# Designing a minibinder against a Flavobacteriaceae monooxygenase

The target is an antibiotic biosynthesis monooxygenase from Flavobacteriaceae.

Target sequence: MIMEIMVKFELSAQENHIENIKVFFEKILQDTRDFDGCTGAQVSRSEQNPDKIVLIEYWESDTHFQKYLDWRKQTGDFNTLGSMLTTDPDIQIFELITTA

Starting binder: MEEIKELIDELMKYVEGSPIVDFKAWRLRQYIDEGNDDEKIIKRANFAVDNLYKEVKEEGISEEAIRLAERLRELIKELQ

A model of the two together, with the target as the first chain:
Amino acid sequence: MIMEIMVKFELSAQENHIENIKVFFEKILQDTRDFDGCTGAQVSRSEQNPDKIVLIEYWESDTHFQKYLDWRKQTGDFNTLGSMLTTDPDIQIFELITTA
Amino acid sequence: MEEIKELIDELMKYVEGSPIVDFKAWRLRQYIDEGNDDEKIIKRANFAVDNLYKEVKEEGISEEAIRLAERLRELIKELQ
Repeated sequence: MIMEIMVKFELSAQENHIENIKVFFEKILQDTRDFDGCTGAQVSRSEQNPDKIVLIEYWESDTHFQKYLDWRKQTGDFNTLGSMLTTDPDIQIFELITTA
Repeated sequence: MEEIKELIDELMKYVEGSPIVDFKAWRLRQYIDEGNDDEKIIKRANFAVDNLYKEVKEEGISEEAIRLAERLRELIKELQ
């Protein structure tokens, strides 16, 4: 069965790079939302740890997410993002539990 | 360096259908391509390969993928 998923990216910003990361997502996040199979994408910043950023994406399936990742590899956007982080993003995939 | 690149490319053949492992392997390859002279890049590569190895083991992709990830971890640690 094909199941909808939520993907959580946890990002650790390099010092003084928060504004650059905000501008980066302002430029590219709509392309994520427009990609086949994406049903939502939001980026948020931790109040307790201001260098921590969480990106949440919703996808119709693992396959849609994989195609999106392959596309972002080709655009170079994940390399650009990586240059502003202290480590690579932590990525977790969650199967959406059906809600009533 | 050439052996490391070849092993990453071989590992990526085993990880079809695993977006997280595929992404981690791709990120490791980007660090290796960027350069082995930069102490900061080598430290990032070591962190990346440890995370890759952990994820390959946790997902249980195959014994060969685990061995490739383990070998990569050993080789990249020798770069320090």

Every structure and outcome here comes from a prediction model, with no binding measured.

## Candidate 1

P19A + D22A + F47Y ranks far worse than the starting design, our template. In the template, the binder's P19 rests on the target's F65 and Q66, D22 forms a salt bridge with target K73, and F47 touches target T87. The model cannot place the mutant confidently, so the responsible mutation is unclear.

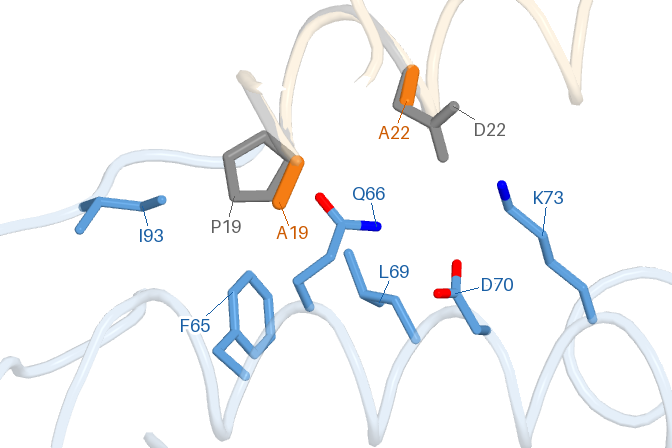
P19A + D22A on the template's pose, with old side chains gray, new ones orange and target residues, including F65, Q66 and K73, blue. The close-ups each come from a single predicted structure, whose polar contacts are dashed; the text counts only contacts that most of the models share.

## Candidate 2

With F23A + Q30N + Y31R + R44L, the ranking drops sharply, and no reliable pose emerges. The binder's F23, on helix 2, packs against the target's L69, F78 and I91, and alanine probably leaves that greasy patch uncovered. Leucine also cannot reproduce R44's hydrogen bonds from helix 3 to the target backbone.

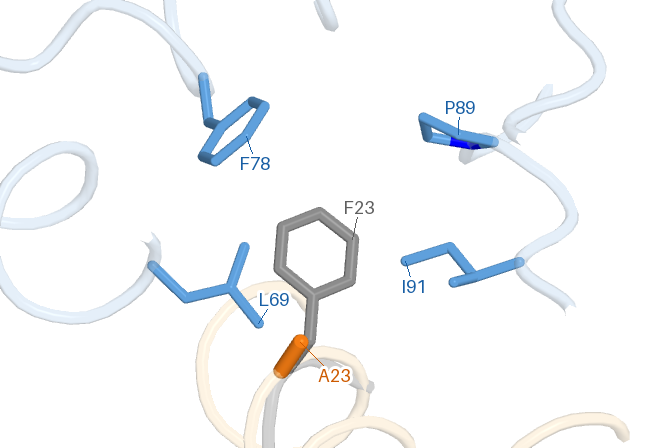
F23A on the template's pose, near target L69, F78 and I91.

## Candidate 3

S18D + R27S + A48L is much less likely to bind, by the model, which finds no dependable pose. The binder's S18 and A48 only graze the target, but R27 hydrogen-bonds to target N79 and pairs with the charge of target D88. Serine is probably too short for those jobs.

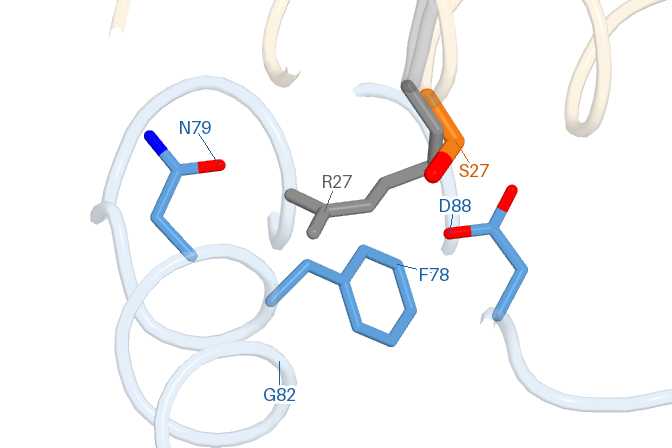
R27S beside target N79 and D88.

## Candidate 4

Y31K + R44V ranks worse. Lysine trades the binder's Y31 packing and hydrogen bond at target D88 for a salt bridge. Valine makes no lasting contact, whereas R44 reached the backbone of the target's G82 and L85 and leaned on T86. Losing that long hydrogen-bond donor may outweigh the new charge pair.

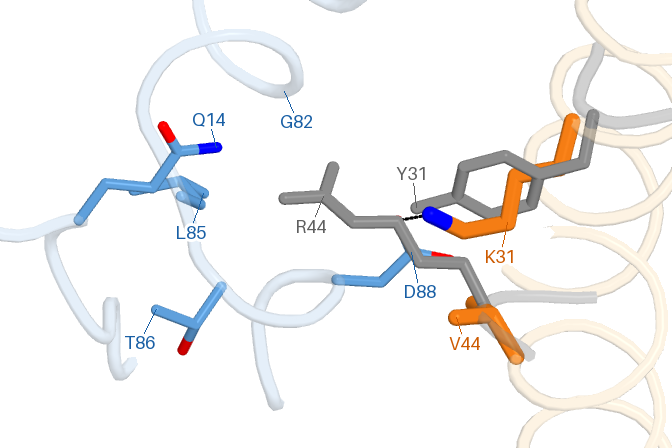
R44V + Y31K with target G82, L85, T86 and D88.

## Candidate 5

P19D + I20F + R27K falls far below the template. Its pose is uncertain, so the old contacts are our only guide. Aspartate would bring a charge beside the target's F65, phenylalanine could crowd the target's I91 and I93, and lysine offers fewer hydrogen-bonding options than arginine.

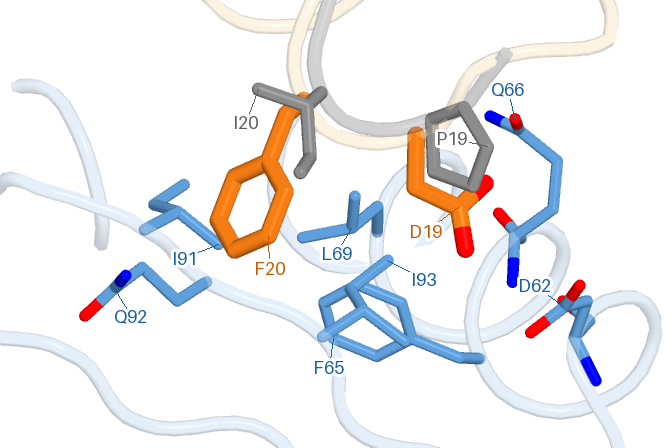
I20F + P19D on the template's pose, near target F65, I91 and I93.

## Candidate 6

The model ranks Y14E + I20V + F23Y + E59A worse. Binder positions 14 and 59 stay off the interface, and V20 keeps isoleucine's contacts with the target's I91 and I93. Y23 still meets target F78 and I91 but loses L69, perhaps because its hydroxyl suits this nonpolar patch poorly.

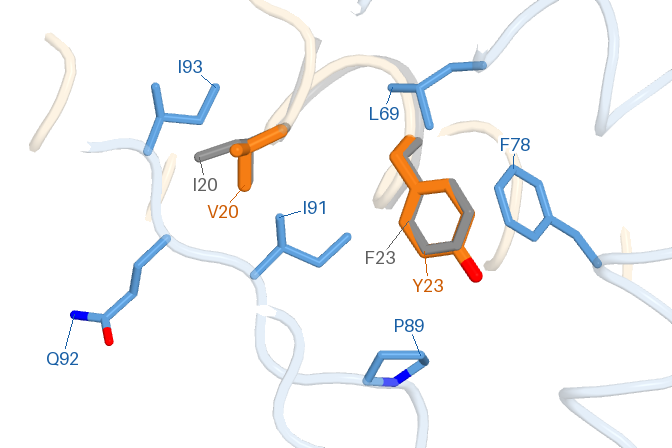
F23Y + I20V with target L69, F78, I91 and I93.

## Candidate 7

I20V + W26F + Q30E + Y31H ranks better and becomes the template. The binder's V20 holds the same strand residues, while the smaller F26 ring stays on the target's K73 and F78 but leaves N79. H31 preserves both the packing and the hydrogen bond at target D88.

The binder's E30 now simply rests against target N79, and both it and R27 lack the earlier hydrogen bonds there. These contacts do not explain the gain.

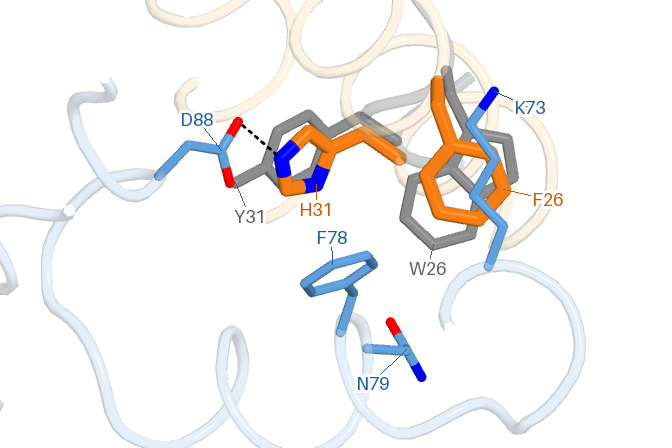
W26F + Y31H with target K73, F78, N79 and D88.

## Candidate 8

For S18L + P19L + F23H, the ranking is far worse and the binder's placement unresolved. The template's F23 lies against the target's L69, F78 and P89, nonpolar company that probably suits histidine badly. Replacing P19, which contacts target F65, Q66 and I93, may also disturb the start of helix 2.

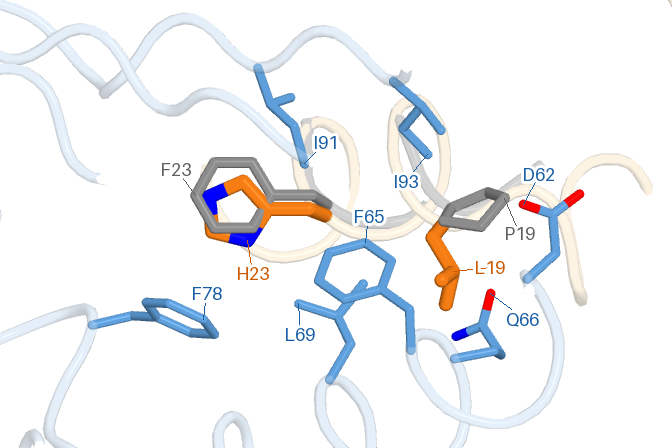
F23H + P19L on the template's pose, near target F65, L69 and F78.

## Candidate 9

F23M + R27Y is more likely to bind, by the model, and both mutations carry forward. Flexible M23 keeps the target's L69 and F78 and reaches K73 and I91 in place of P89. Y27 gives up arginine's salt bridge to target D88, but still packs on F78 and D88, adds P89 and hydrogen-bonds to the F78 backbone.

The pair may share out this surface more snugly. Nearby, the binder's E30 gains a hydrogen bond to target N79, while R44 picks up target T87 and releases the G82 backbone.

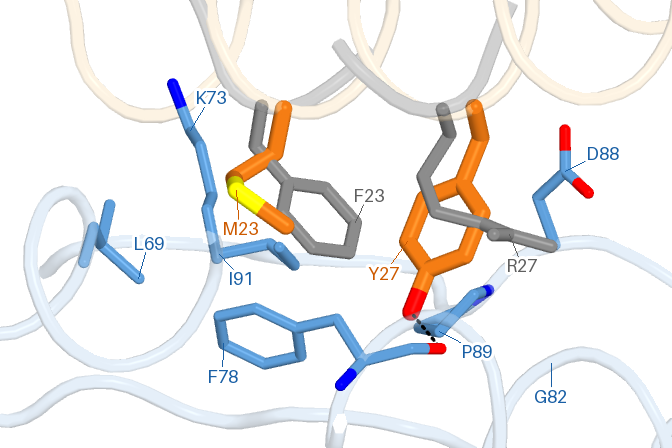
R27Y + F23M with target L69, F78, D88, P89 and I91.

## Candidate 10

K24V + R44Q ranks far worse, with no trustworthy pose. The binder's K24 has no steady partner on the target, which points suspicion at R44. That arginine hydrogen-bonds to the target's L85 backbone and forms a salt bridge with D88, which shorter, neutral glutamine cannot do.

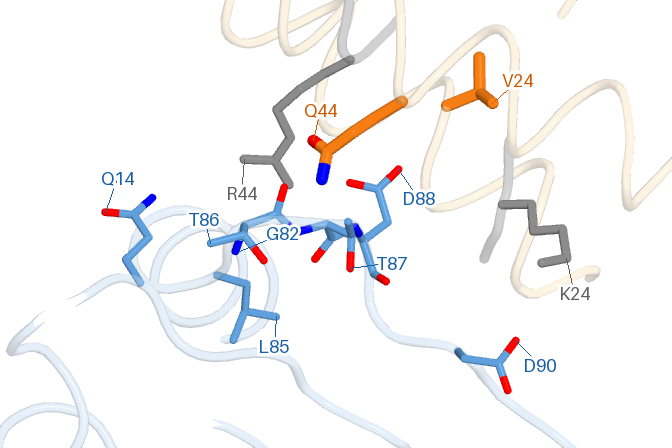
R44Q + K24V on the template's pose, near target L85, T87 and D88.

## Candidate 11

A large fall in ranking follows E16F + D22A, and the model settles on no pose. The binder's E16 only brushes target Q66. D22 hydrogen-bonds to Q66 and pairs with target K73, although it sits near the like charge of target D70. Alanine removes these polar interactions, but the exposed phenylalanine could also be responsible.

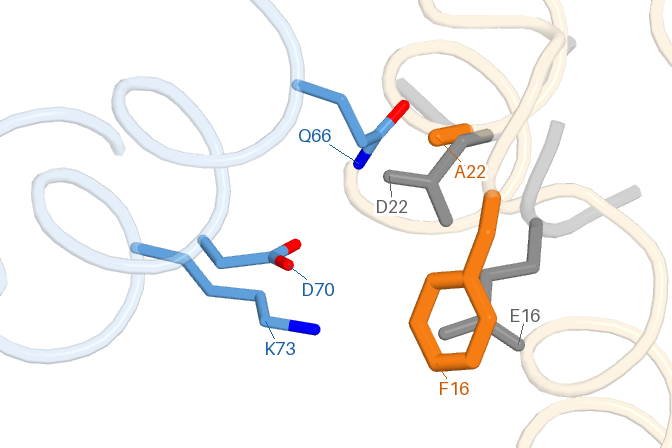
D22A + E16F near target Q66, D70 and K73.

## Candidate 12

F26N + Y27M + H31Y is predicted to be much less likely to bind, and its docking is uncertain. Tyrosine at binder position 31 was tolerated in the starting design. The likelier cost is removing the F26 and Y27 rings from the target's F78, along with Y27's backbone hydrogen bond.

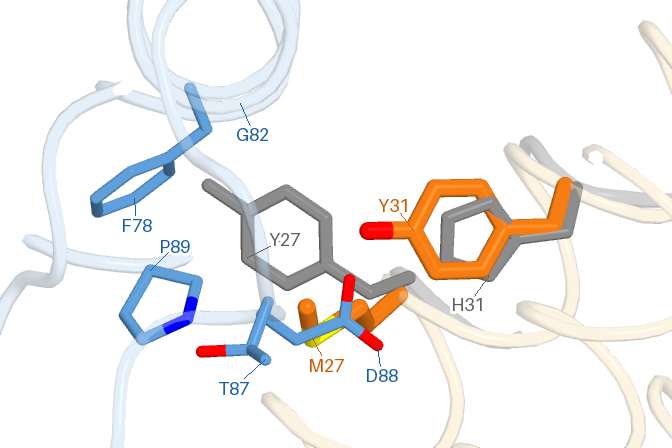
Y27M + H31Y on the template's pose, near target F78, D88 and P89.

## Candidate 13

E30D + A48S + E78A ranks better, making it the new template. The binder's shorter D30 keeps the hydrogen bond to target N79 without packing on it. On helix 3, S48 turns a glancing contact with target D88 into a hydrogen bond, while the binder's A78 is off the interface.

Binder F26 also reaches target N79, and R44 adds packing and a backbone hydrogen bond at target T86, though H31 stops packing on D88. The richer polar network plausibly helps, but no mutation can be credited alone.

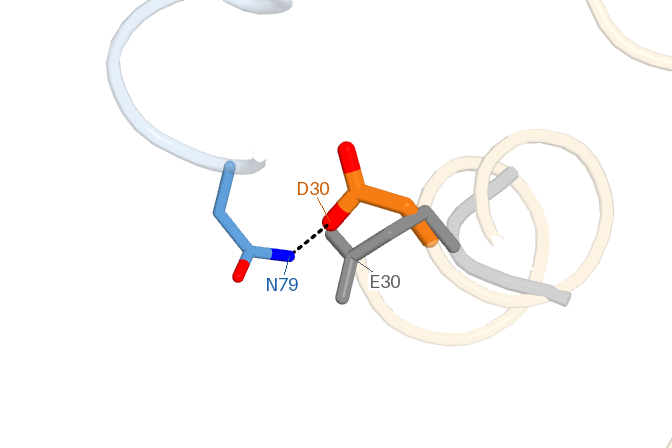
E30D beside target N79.

## Candidate 14

V20M + M23F + F26A + R44N lands far below the template, without a credible pose. Alanine removes the binder's ring from the target's K73, F78 and N79, and asparagine probably cannot span the L85 to D88 loop as arginine does. Methionine may also be too long where V20 meets target I91 and I93.

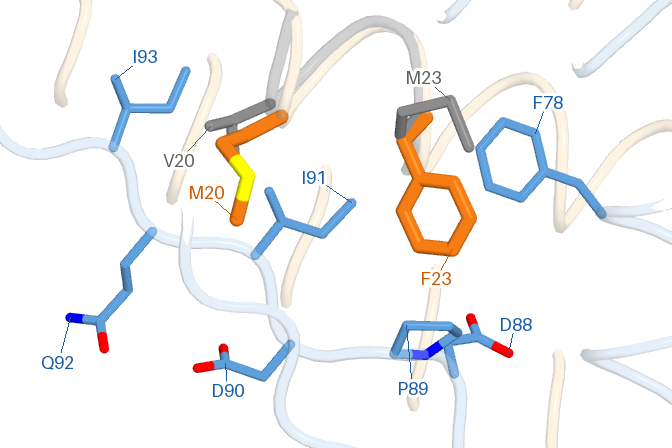
M23F + V20M on the template's pose, near target F78, I91 and I93.

## Candidate 15

The ranking for D22Q + M23W + F26Y is far worse. The binder's Q22 keeps the hydrogen bond to target Q66 but loses the K73 salt bridge. Bulky W23 reaches target F9 and P89, Y26 hydrogen-bonds to target D70, and both leave F78.

The whole binder shifts, breaking Y27's hydrogen bond to the target's F78 backbone and D30's to N79. Despite new contacts, the larger rings seem to displace a better fit.

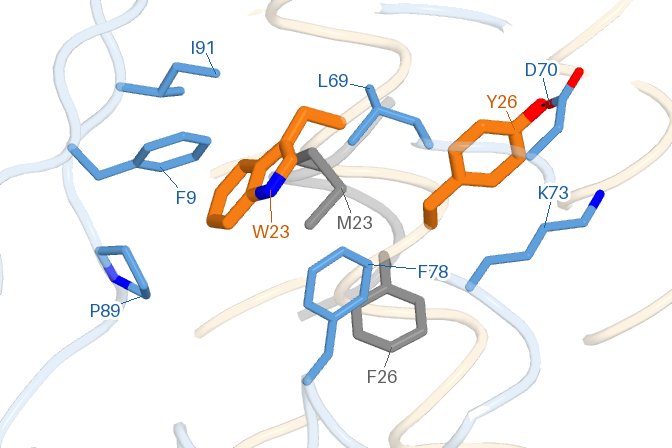
M23W + F26Y with target F9, L69, D70 and F78.

## Candidate 16

By the model, E16S + P19M + D30N + R44F is far less likely to bind. The binder's S16 and N30 behave much like their predecessors, and M19 spreads onto the target's D62, Q66 and L69. F44, however, merely rests on target T86. Extra packing elsewhere apparently cannot replace arginine's backbone hydrogen bonds and D88 salt bridge.

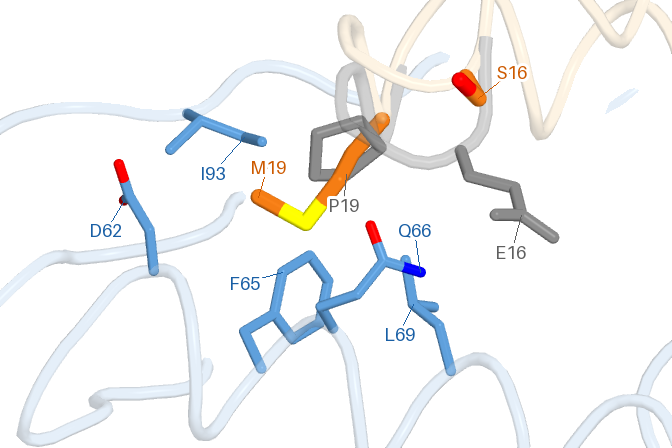
P19M + E16S with target D62, F65, Q66, L69 and I93.

## Candidate 17

P19S + M23F + Y27R ranks worse. The binder's S19 trades packing on target I93 for a hydrogen bond to Q66, and F23 reaches target F9 and P89 but leaves K73. R27 restores the salt bridge to target D88 while surrendering tyrosine's contacts with F78 and P89. Like candidate 9, this suggests that methionine and tyrosine are the better pair.

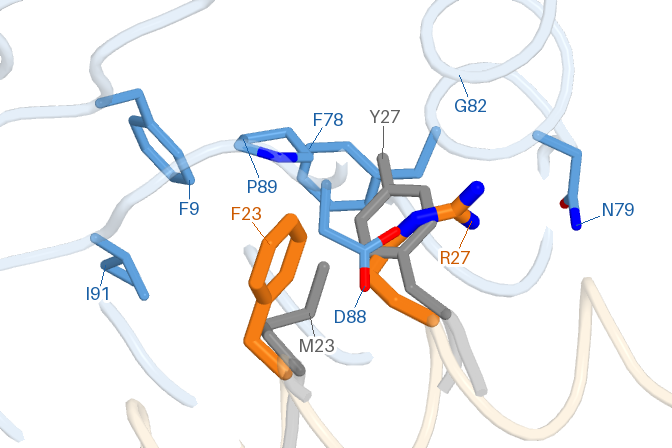
M23F + Y27R with target F9, F78, D88 and P89.

## Candidate 18

P19V + F26L + Y27L ranks far worse, and the model cannot position it reliably. The binder's new side chains are all hydrophobic, but leucine lacks the flat faces that F26 and Y27 present to target F78, and cannot hydrogen-bond to its backbone. Shape probably matters here as well as greasiness.

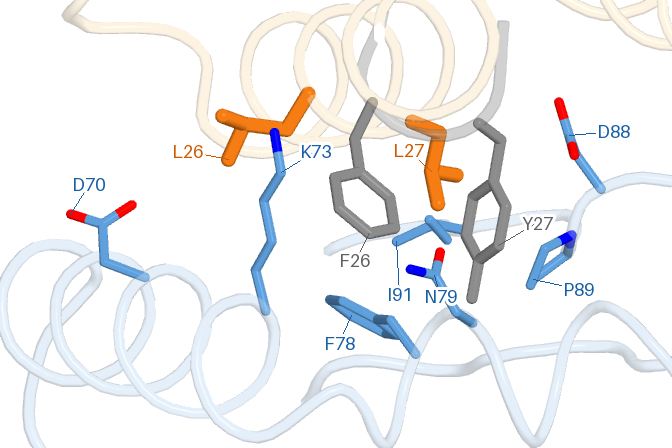
Y27L + F26L near target K73, F78 and P89.

## Candidate 19

S18Y + D22S ranks about the same, and the template stays. The binder's Y18 finds no stable partner, and S22 only skims target K73. Aspartate's salt bridge and hydrogen bond to target Q66 thus appear dispensable, perhaps because its repulsion from target D70 disappears too.

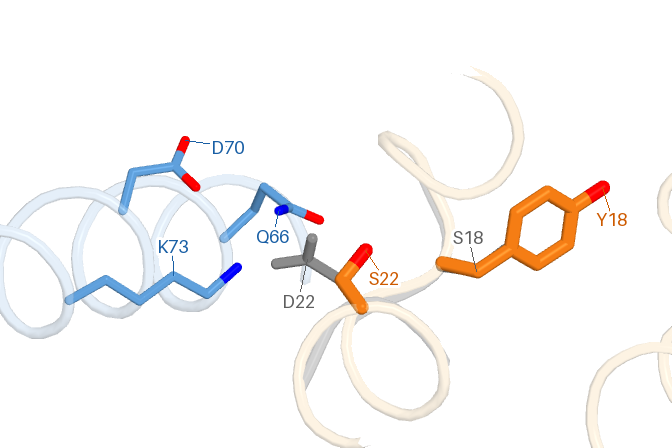
D22S + S18Y near target Q66, D70 and K73.

## What the predictions favor

The best design is candidate 13, which ranks far better than the start and has a confidently predicted interface. It carries I20V + F23M + W26F + R27Y + Q30D + Y31H + A48S + E78A.

Final binder: MEEIKELIDELMKYVEGSPVVDMKAFYLRDHIDEGNDDEKIIKRANFSVDNLYKEVKEEGISEEAIRLAERLRELIKALQ

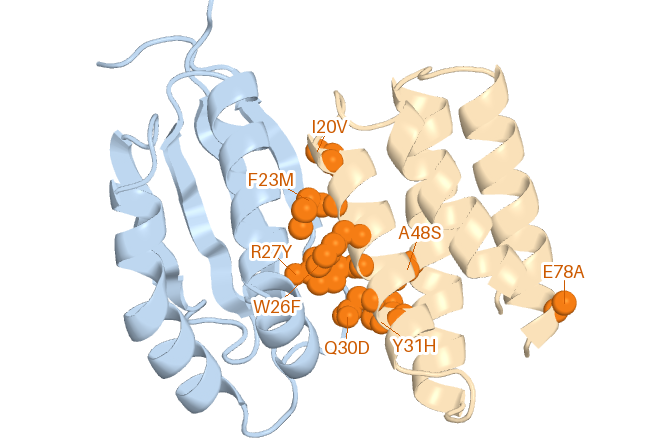
The final complex, with the target pale blue, the binder pale orange and side chains changed from the start as orange spheres.

Because mutations came in groups, individual preferences are inferences. Along binder helix 2, the predictions favor fitted nonpolar side chains: proline at 19 against target F65 and I93, valine or isoleucine at 20 against I91 and I93, and methionine at 23 among L69, F78 and I91. Phenylalanine at 26 and tyrosine at 27 cover target F78, with the tyrosine also bonding to its backbone.

Around this core, the model favors polar partners: the binder's D30 for target N79, H31 and S48 for target D88, and R44 for the L85 to D88 loop. Binder position 22 accepts aspartate or, alongside S18Y, serine.

Avoid replacing the binder's P19 or R44, since every candidate that did ranked lower. The predictions also argue against bulk at 20, tiny, polar or oversized residues at 23, and losing the rings at 26 and 27.